# Designing a minibinder against a response regulator from a candidate division NC10 bacterium

Target sequence: MTTRSRLILVVEDESGLRELIANILLLDHHEVDTVHDGAEALYRIEQRSYDLIISDLQMPNLDGPGLYAALRKRFGEALPRVIFVTGHADADRFVPFLAETGDPVLTKPFSVEDLRTLVQWVLET

Starting binder sequence: DDEFELFKKSKGLKVKKPKGLKLNGLIFTEKDYIIFFRDKKGNIYKYVYSKKGELLKAKEVLKLR

Predicted complex (target, then binder):
């Protein structure tokens, strides 16, 4: 378990879920920015150095591979860690991508405990 | 490896890691843990564990190049 505060970007279109994720992270004493689409996510990534990005795998104008490509282009080897929070169908569809990159995934629906555990695991590895 | 042991500790699990493999990725689902492991040659394998740490499925995933 880590107690060091981190800067985390949450990218989620659905407002209720976006708020829930942000609140869980705030209770764990992290600093959190939230955005509702991929375009704003890419803009924020240029403005701040996030320790972790939590994003859906599939959004109207950006998917996981697209986000990852943008991160690699801008940051090379220093890209932030990514957790995908997404539906089962999207997780299944992107298995080759996820197996290749090793990006961790949390499928919906998820428990608060699983979100907290996966975030802690990523930040500590 | 340290990453697998940290996952195991964080969930309080007695998970049996496949011999000769390193943790490559994690998927937490509602019902399972899906873990990708990598061998020294770069092959990636998908394993499925129950929430109690029981191995449910093992499957070789083709090397991505």
């Amino acid at each position: 378990m880590t107690t060091r505060s981190r800067l985390i970007l949450v990218v989620e279109d659905e407002s209720g879920l976006r708020e829930l994720i942000a609140n869980i992270l705030l209770l764990d004493h992290h600093e959190v920015d939230t955005v509702h689409d991929g375009a704003e996510a890419l803009y924020r990534i240029e403005q701040r150095s996030y320790d972790l990005i939590i994003s859906d795998l599939q959004m109207p104008n950006l998917d996981g591979p697209g986000l990852y490509a943008a991160l690699r282009k801008r940051f090379g080897e220093a890209l932030p860690r990514v957790i995908f929070v997404t539906g089962h169908a999207d997780a299944d569809r992107f298995v080759p991508f996820l197996a290749e990159t090793g990006d961790p995934v949390l499928t919906k629906p998820f428990s608060v405990e699983d979100l907290r555990t996966l975030v802690q695991w990523v930040l500590e590895t | 490896d340290d990453e697998f042991e940290l996952f195991k500790k964080s969930k309080g699990l007695k998970v049996k890691k496949p011999k000769g493999l390193k943790l490559n990725g994690l998927i937490f689902t509602e019902k399972d843990y899906i873990i990708f492991f990598r061998d020294k040659k770069g092959n990636i394998y998908k394993y499925v564990y129950s929430k109690k740490g029981e191995l449910l499925k093992a499957k070789e995933v083709l090397k991505l190049r």

Every structure and every effect on binding described here was computed, and none was measured.

## The first strand and the loops

The first mutant combined E30I and L64Y, and was predicted to diminish binding greatly. Both sites lay in binder loops, where E30 had rested against target P109 and L64 against target P96. The mutant could not be placed reliably on the target, so neither the lost charge nor the larger ring could be singled out as the cause.

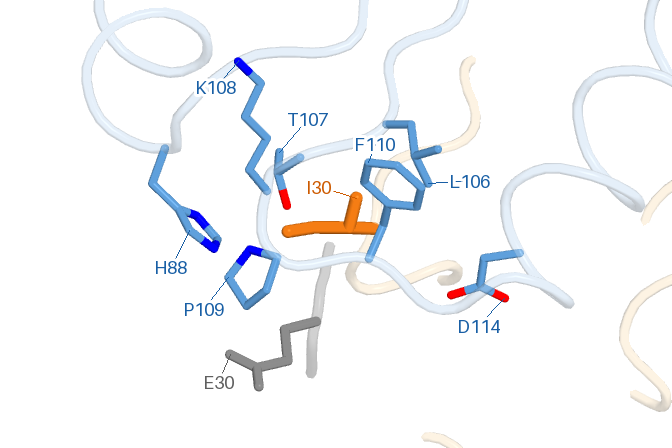
E30I is overlaid on the parent's pose near target T107, K108 and P109, with the old side chain in gray, the new one in orange and target residues in blue. These views use one predicted model apiece and draw its polar contacts as dashes; the description keeps to bonds found in a majority of the models.

With K11L, F28H and L64K, predicted affinity decreased sharply. K11, in the binder's first helix, had formed a salt bridge with target D114, which leucine cannot do. F28, in the first strand, had hydrogen-bonded through its backbone to target V105 and T107 while its ring lay against L106, D114, T117 and L118. No dependable complex emerged, but a polar histidine plausibly suited that leucine-lined patch poorly.

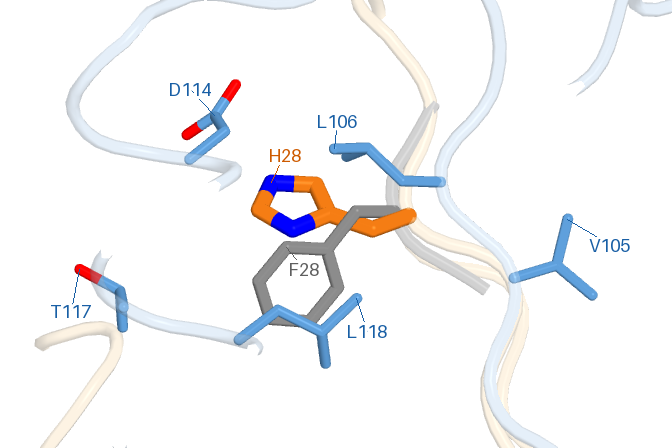
F28H is shown with target V105, L106, D114, T117 and L118.

Pairing F28H with E30S also ranked far worse than the parent sequence, again without a clear binding mode. Binder K11 and L64 were intact this time, which strengthened the suspicion against histidine, although serine might also have weakened the loop's contact with target P109.

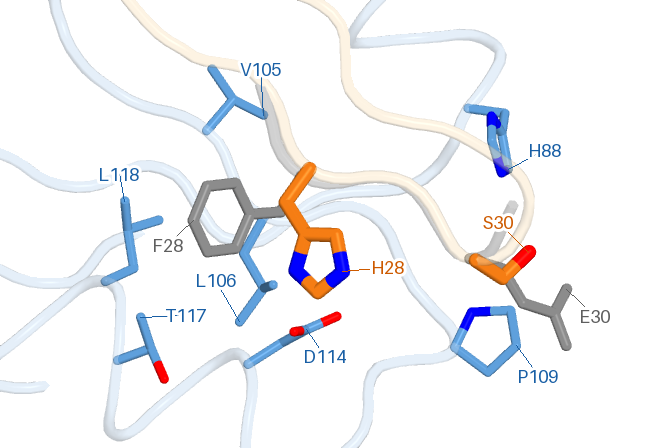
F28H and E30S are overlaid on the parent's pose near target L106, P109, D114 and L118.

The N24K and F28I mutant came out about level in the prediction and was not kept. Binder I28 preserved the backbone pairing and still met target L106, D114 and L118, though not T117, suggesting that the site did not require an aromatic ring. Earlier in the strand, N24 had hydrogen-bonded to the backbone of target A99, whereas K24 bonded to that of E100. Binder F7 gained contact with target W121, while binder K11, E30 and F36 each lost some contact.

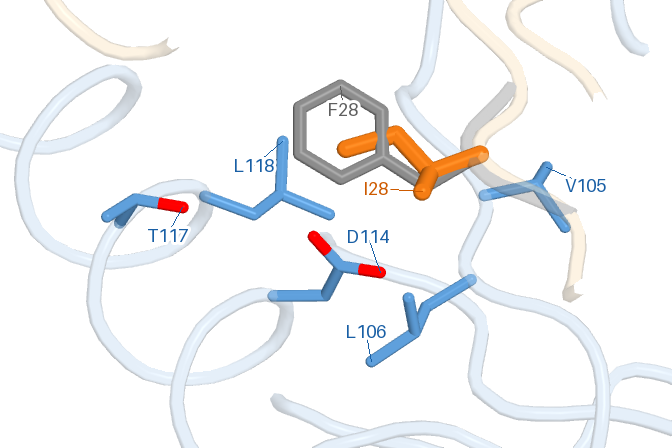
F28I is shown among target V105, L106, D114, T117 and L118.

## Around target D114 and L118

Substituting K11E and I44N was computed to be strongly unfavorable, and left the binder's position uncertain. Glutamate put a negative charge where lysine had paired with target D114, so repulsion was a reasonable inference. However, asparagine also replaced the nonpolar side chain that had covered target A99 from the binder's third strand.

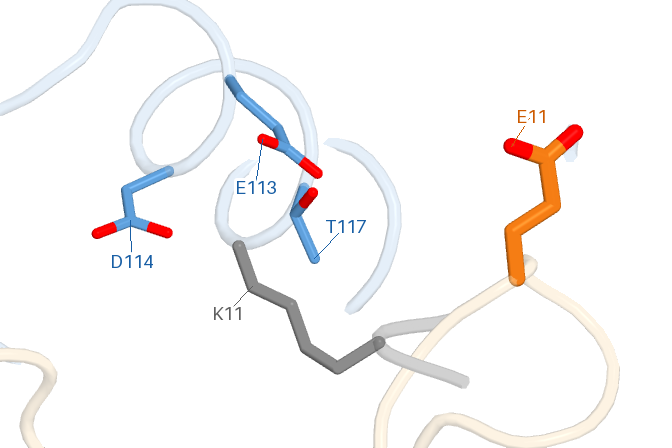
K11E is overlaid on the parent's pose beside target E113, D114 and T117.

The mutant carrying F28A and K51F fell far behind in the prediction. Alanine offered little to fill the space beside target L106 and L118, and phenylalanine could not reproduce the salt bridge from binder loop residue K51 to target D114. With no trustworthy model of the complex, both explanations remained open.

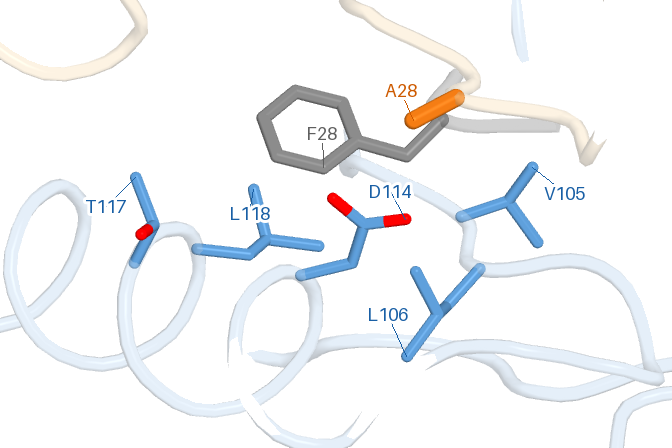
F28A is shown facing target L106, D114, T117 and L118.

For F28Y with K51N, the ranking was likewise much worse and the pose unresolved. Tyrosine kept the ring but added a hydroxyl, which may have been hard to accommodate near the target's leucines. Neutral asparagine gave up the charge pairing with target D114.

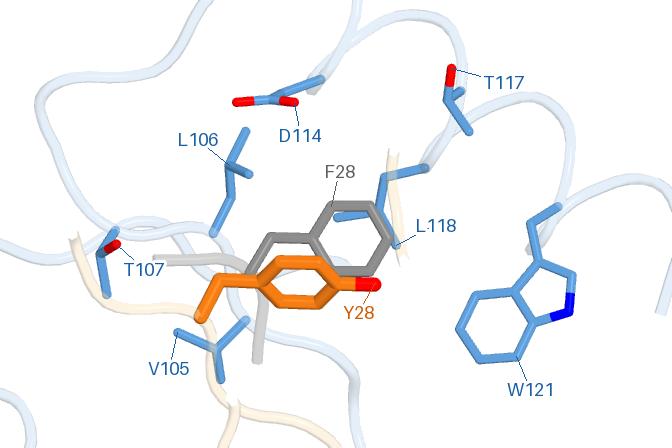
F28Y is shown with target L106, T107, D114, L118 and W121.

Together, E3K, F28I and L64K left predicted affinity essentially unchanged, and the parent sequence was retained. Binder I28 again held the strand pairing and met the target's leucines. In the binder's helix, E3 had contacted target W121 and T125, but K3 found no lasting partner, and K11 lost its bridge to D114. Meanwhile, binder K64 exchanged contact with target P96 for a salt bridge to E100, and binder F7 reached T117 and W121. These gains and losses may have roughly cancelled.

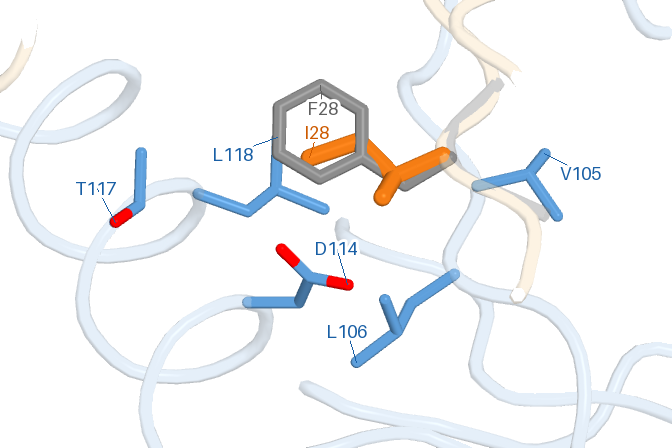
F28I is shown beside target L106, D114 and L118.

## The target surface from V95 to G102

F36Y and L64I were predicted to diminish binding substantially. From the binder's second strand, F36 had covered target V95, L98 and A99, whereas Y36 reached only V95. Binder I64 no longer held contact with target P96. Both substitutions thus reduced coverage of a nonpolar helical surface, a likely reason for the decline.

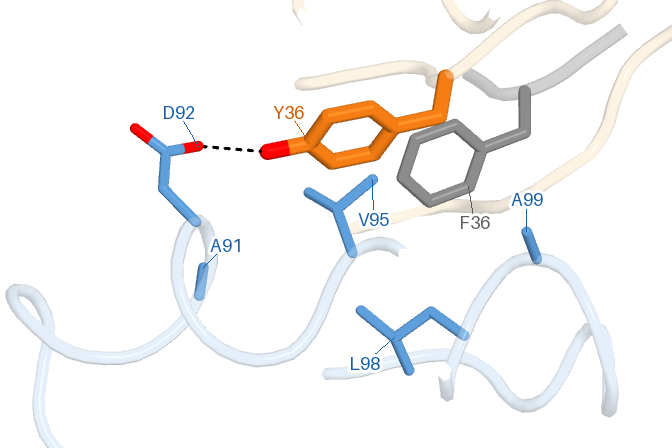
F36Y is shown near target V95, L98 and A99.

A mutant with L26A and F36S ranked much worse and yielded no convincing complex. Binder L26 had paired its backbone with target V105 and laid its side chain against W121. Alanine could in principle keep the pairing but had far less reach, while serine withdrew the ring from target V95, L98 and A99. The combination probably removed too much hydrophobic surface.

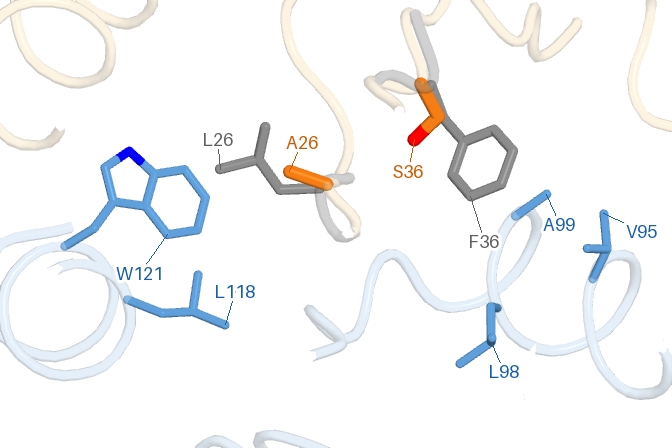
L26A and F36S are overlaid on the parent's pose with target V95, L98, A99, L118 and W121.

Predicted affinity decreased with E3M, F28V and F36V. Binder M3 kept the contacts of E3 and also leaned on target W121, and V28 preserved the strand pairing and the contacts with target L106 and L118. V36, however, lost steady contact with the target, and binder L23 and E30 slipped from W121 and P109. The shortened side chain at position 36 was a plausible cause, though it was not tested alone.

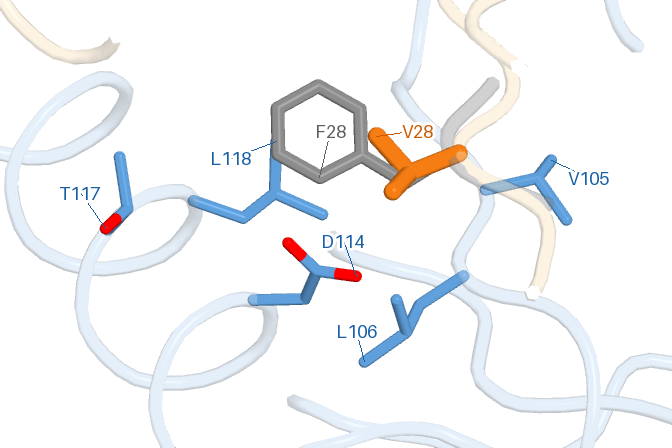
F28V is shown among target V105, L106, D114 and L118.

The combination of G25N and F28I was predicted to boost binding, and became the parent sequence. In the binder's first strand, G25 had only grazed target G102, whereas N25 settled against it. I28 again met target L106, D114 and L118. The binder's helix traded contacts: F7 gained target T117 and W121 and K9 gained E124, while E3 let go of W121 and T125 and K11 lost its salt bridge. Because F28I had appeared in two neutral mutants, N25 was the likelier contributor, although the accompanying substitutions differed.

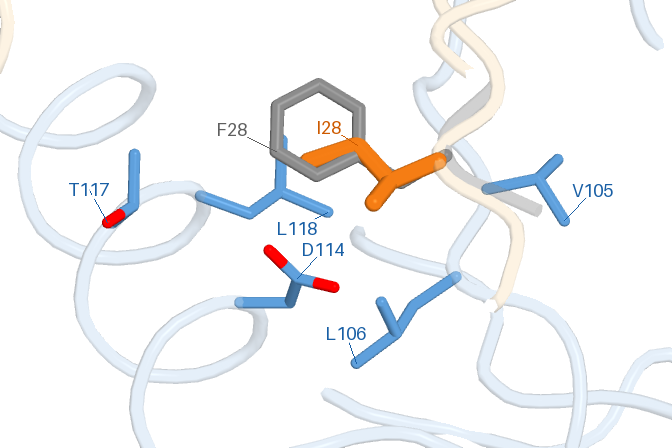
F28I is shown against target L106, D114, T117 and L118.

## Target W121 and the sheet contacts

Adding L23F and L62I came out ahead in the prediction, and both were carried forward. Binder F23 lay against target W121 as leucine had, presumably offering the indole a broader face. In the fourth strand, binder L62 had only brushed target A99, whereas I62 engaged V95. Binder F36 also contacted V95, and N25 gained a hydrogen bond to the backbone of target L98. The benefit could not be divided between the two substitutions.

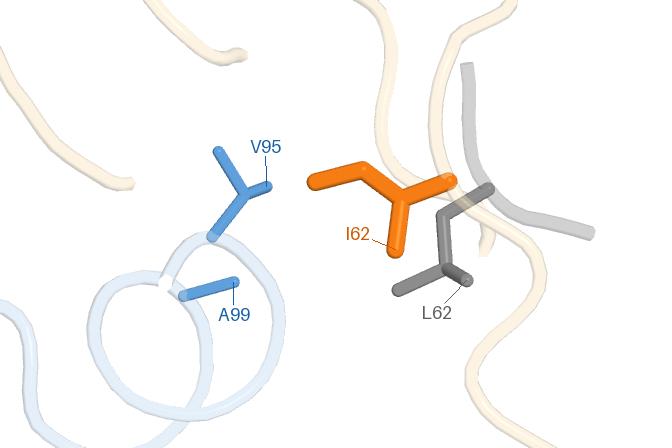
L62I is shown near target V95 and A99.

The D2N, K8H and F23V mutant was computed to be highly unfavorable. The two helix positions in the binder had made no steady target contact, and H8 added only a glancing one with E124. In contrast, V23 lost the contact that F23 had made with target W121, and binder L6 lost that tryptophan too. Valine was probably too short for a site that leucine and phenylalanine had both reached.

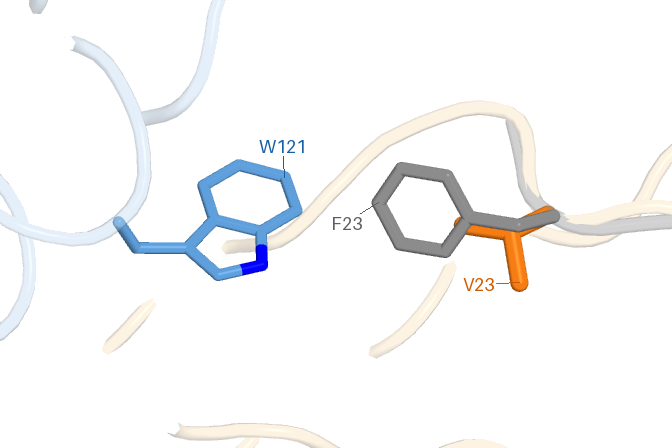
F23V is shown beside target W121.

Introducing K9Y, N25Y and R38P ranked far worse, with no reliable placement of the binder. Binder K9 had touched target E124, N25 had hydrogen-bonded to the backbone of target L98 and D103, and R38 to that of A99. Tyrosine at position 25 was unlikely to reproduce the bonds of a compact amide. Proline could not donate arginine's hydrogen bond and may also have distorted the binder's second strand.

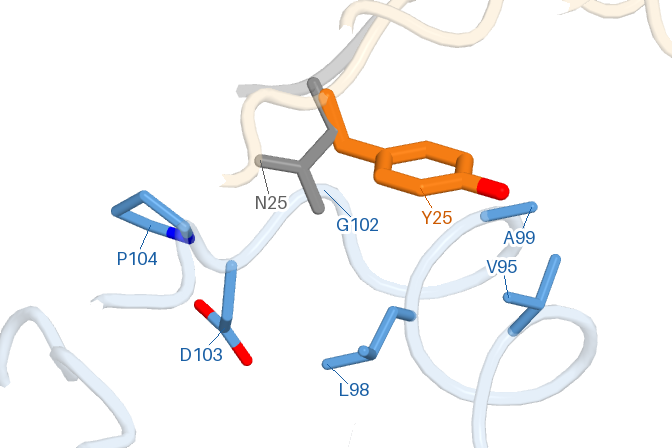
N25Y is shown with target L98, A99, G102, D103 and P104.

With N24T, I28E and F36M, the binder dropped far behind in the prediction and had no well-defined pose. Its N24 had bonded to the backbone of target A99, and its F36 had touched V95. The most evident mismatch was E28, which would bring a carboxylate among target L106 and L118 and close to the acidic D114, although the other substitutions might have contributed.

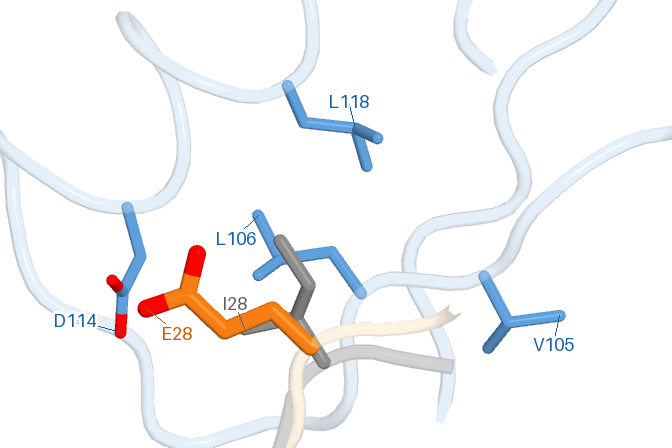
I28E is overlaid on the parent's pose near target L106, D114 and L118.

## The interface rim and the first helix

Predicted affinity increased with N24K, K51R and L64A, and this mutant became the parent sequence. Binder R51 kept the salt bridge to target D114. K24 gave up asparagine's hydrogen bond and only skimmed target A99, E100 and G102, while A64 lost an already faint contact with P96. These local changes did not explain the gain. Elsewhere, binder E3 formed a salt bridge with target R81 and regained W121 and T125, which may have outweighed contacts lost by binder L6, F7 and K9.

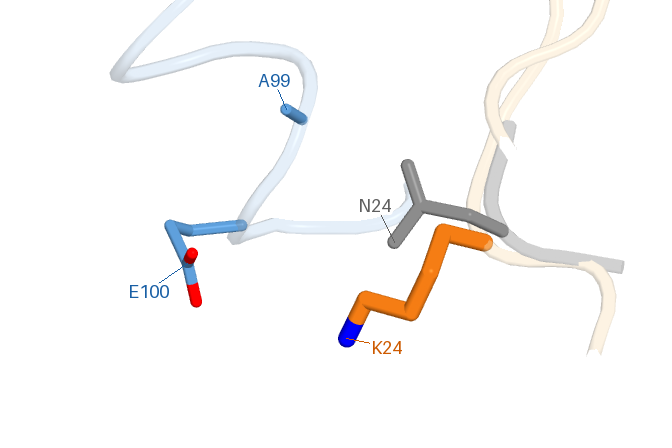
N24K is shown near target A99 and E100.

The F7M, I28F and E30F mutant was predicted to diminish binding severely, and was discarded. Binder M7 still met target W121 and added T117, F28 made the same contacts as I28, and F30 remained as marginal to target T107 and P109 as glutamate had been. The clearest loss was indirect, as binder E3 released target R81, W121 and T125. The contacts did not reveal which substitution was responsible.

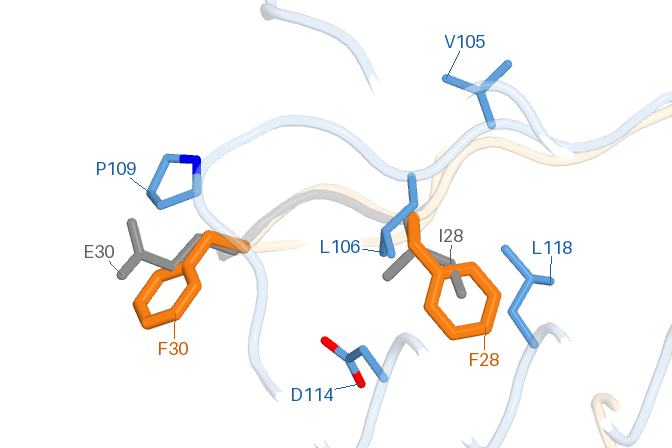
I28F and E30F are shown with target V105, L106, P109, D114 and L118.

## What the target wants from a binder

The best design carried L23F, N24K, G25N, F28I, K51R, L62I and L64A. It ranked far better than the starting binder, and its interface was modelled with confidence.

Final binder sequence: DDEFELFKKSKGLKVKKPKGLKFKNLIITEKDYIIFFRDKKGNIYKYVYSRKGELLKAKEVIKAR

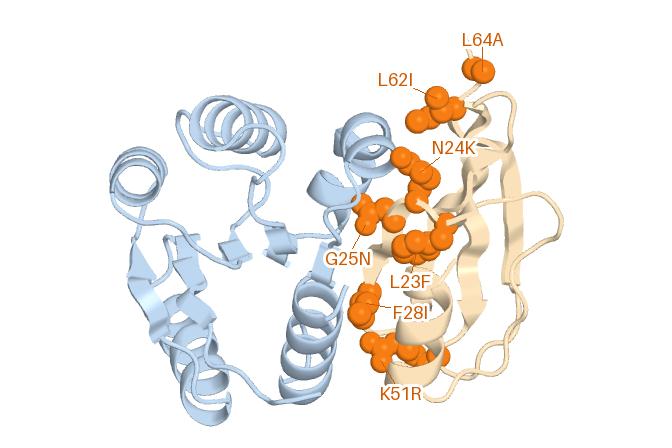
The final complex is shown with the target in pale blue, the binder in pale orange and the side chains that differ from the start as orange spheres.

The predictions favored an interface built on strand pairing, with the backbones of binder L26 and I28 bonded to target V105 and T107. Position 28 called for a nonpolar side chain against target L106 and L118. Isoleucine appeared in the best design, while phenylalanine and valine could make similar contacts. Every mutant with histidine, tyrosine, alanine or glutamate there ranked far worse, though always alongside other substitutions.

On one side of this strand, the models favored sizeable hydrophobic residues around target W121, supplied by binder F7, F23 and L26. On the other, binder F36, I44 and I62 covered target V95, A99 and P96, respectively, and the small amide of binder N25 bonded to the backbone of target L98 and D103. Complementary charges completed the interface, with binder K11 and R51 facing target D114 and binder E3 facing target R81. Binder positions 24 and 64 appeared more tolerant.

The predictions argued against shrinking the binder's side chains at positions 23, 26 and 36, placing polar groups at 28, introducing proline into the second strand, or replacing the positive charges near target D114 with neutral or acidic residues.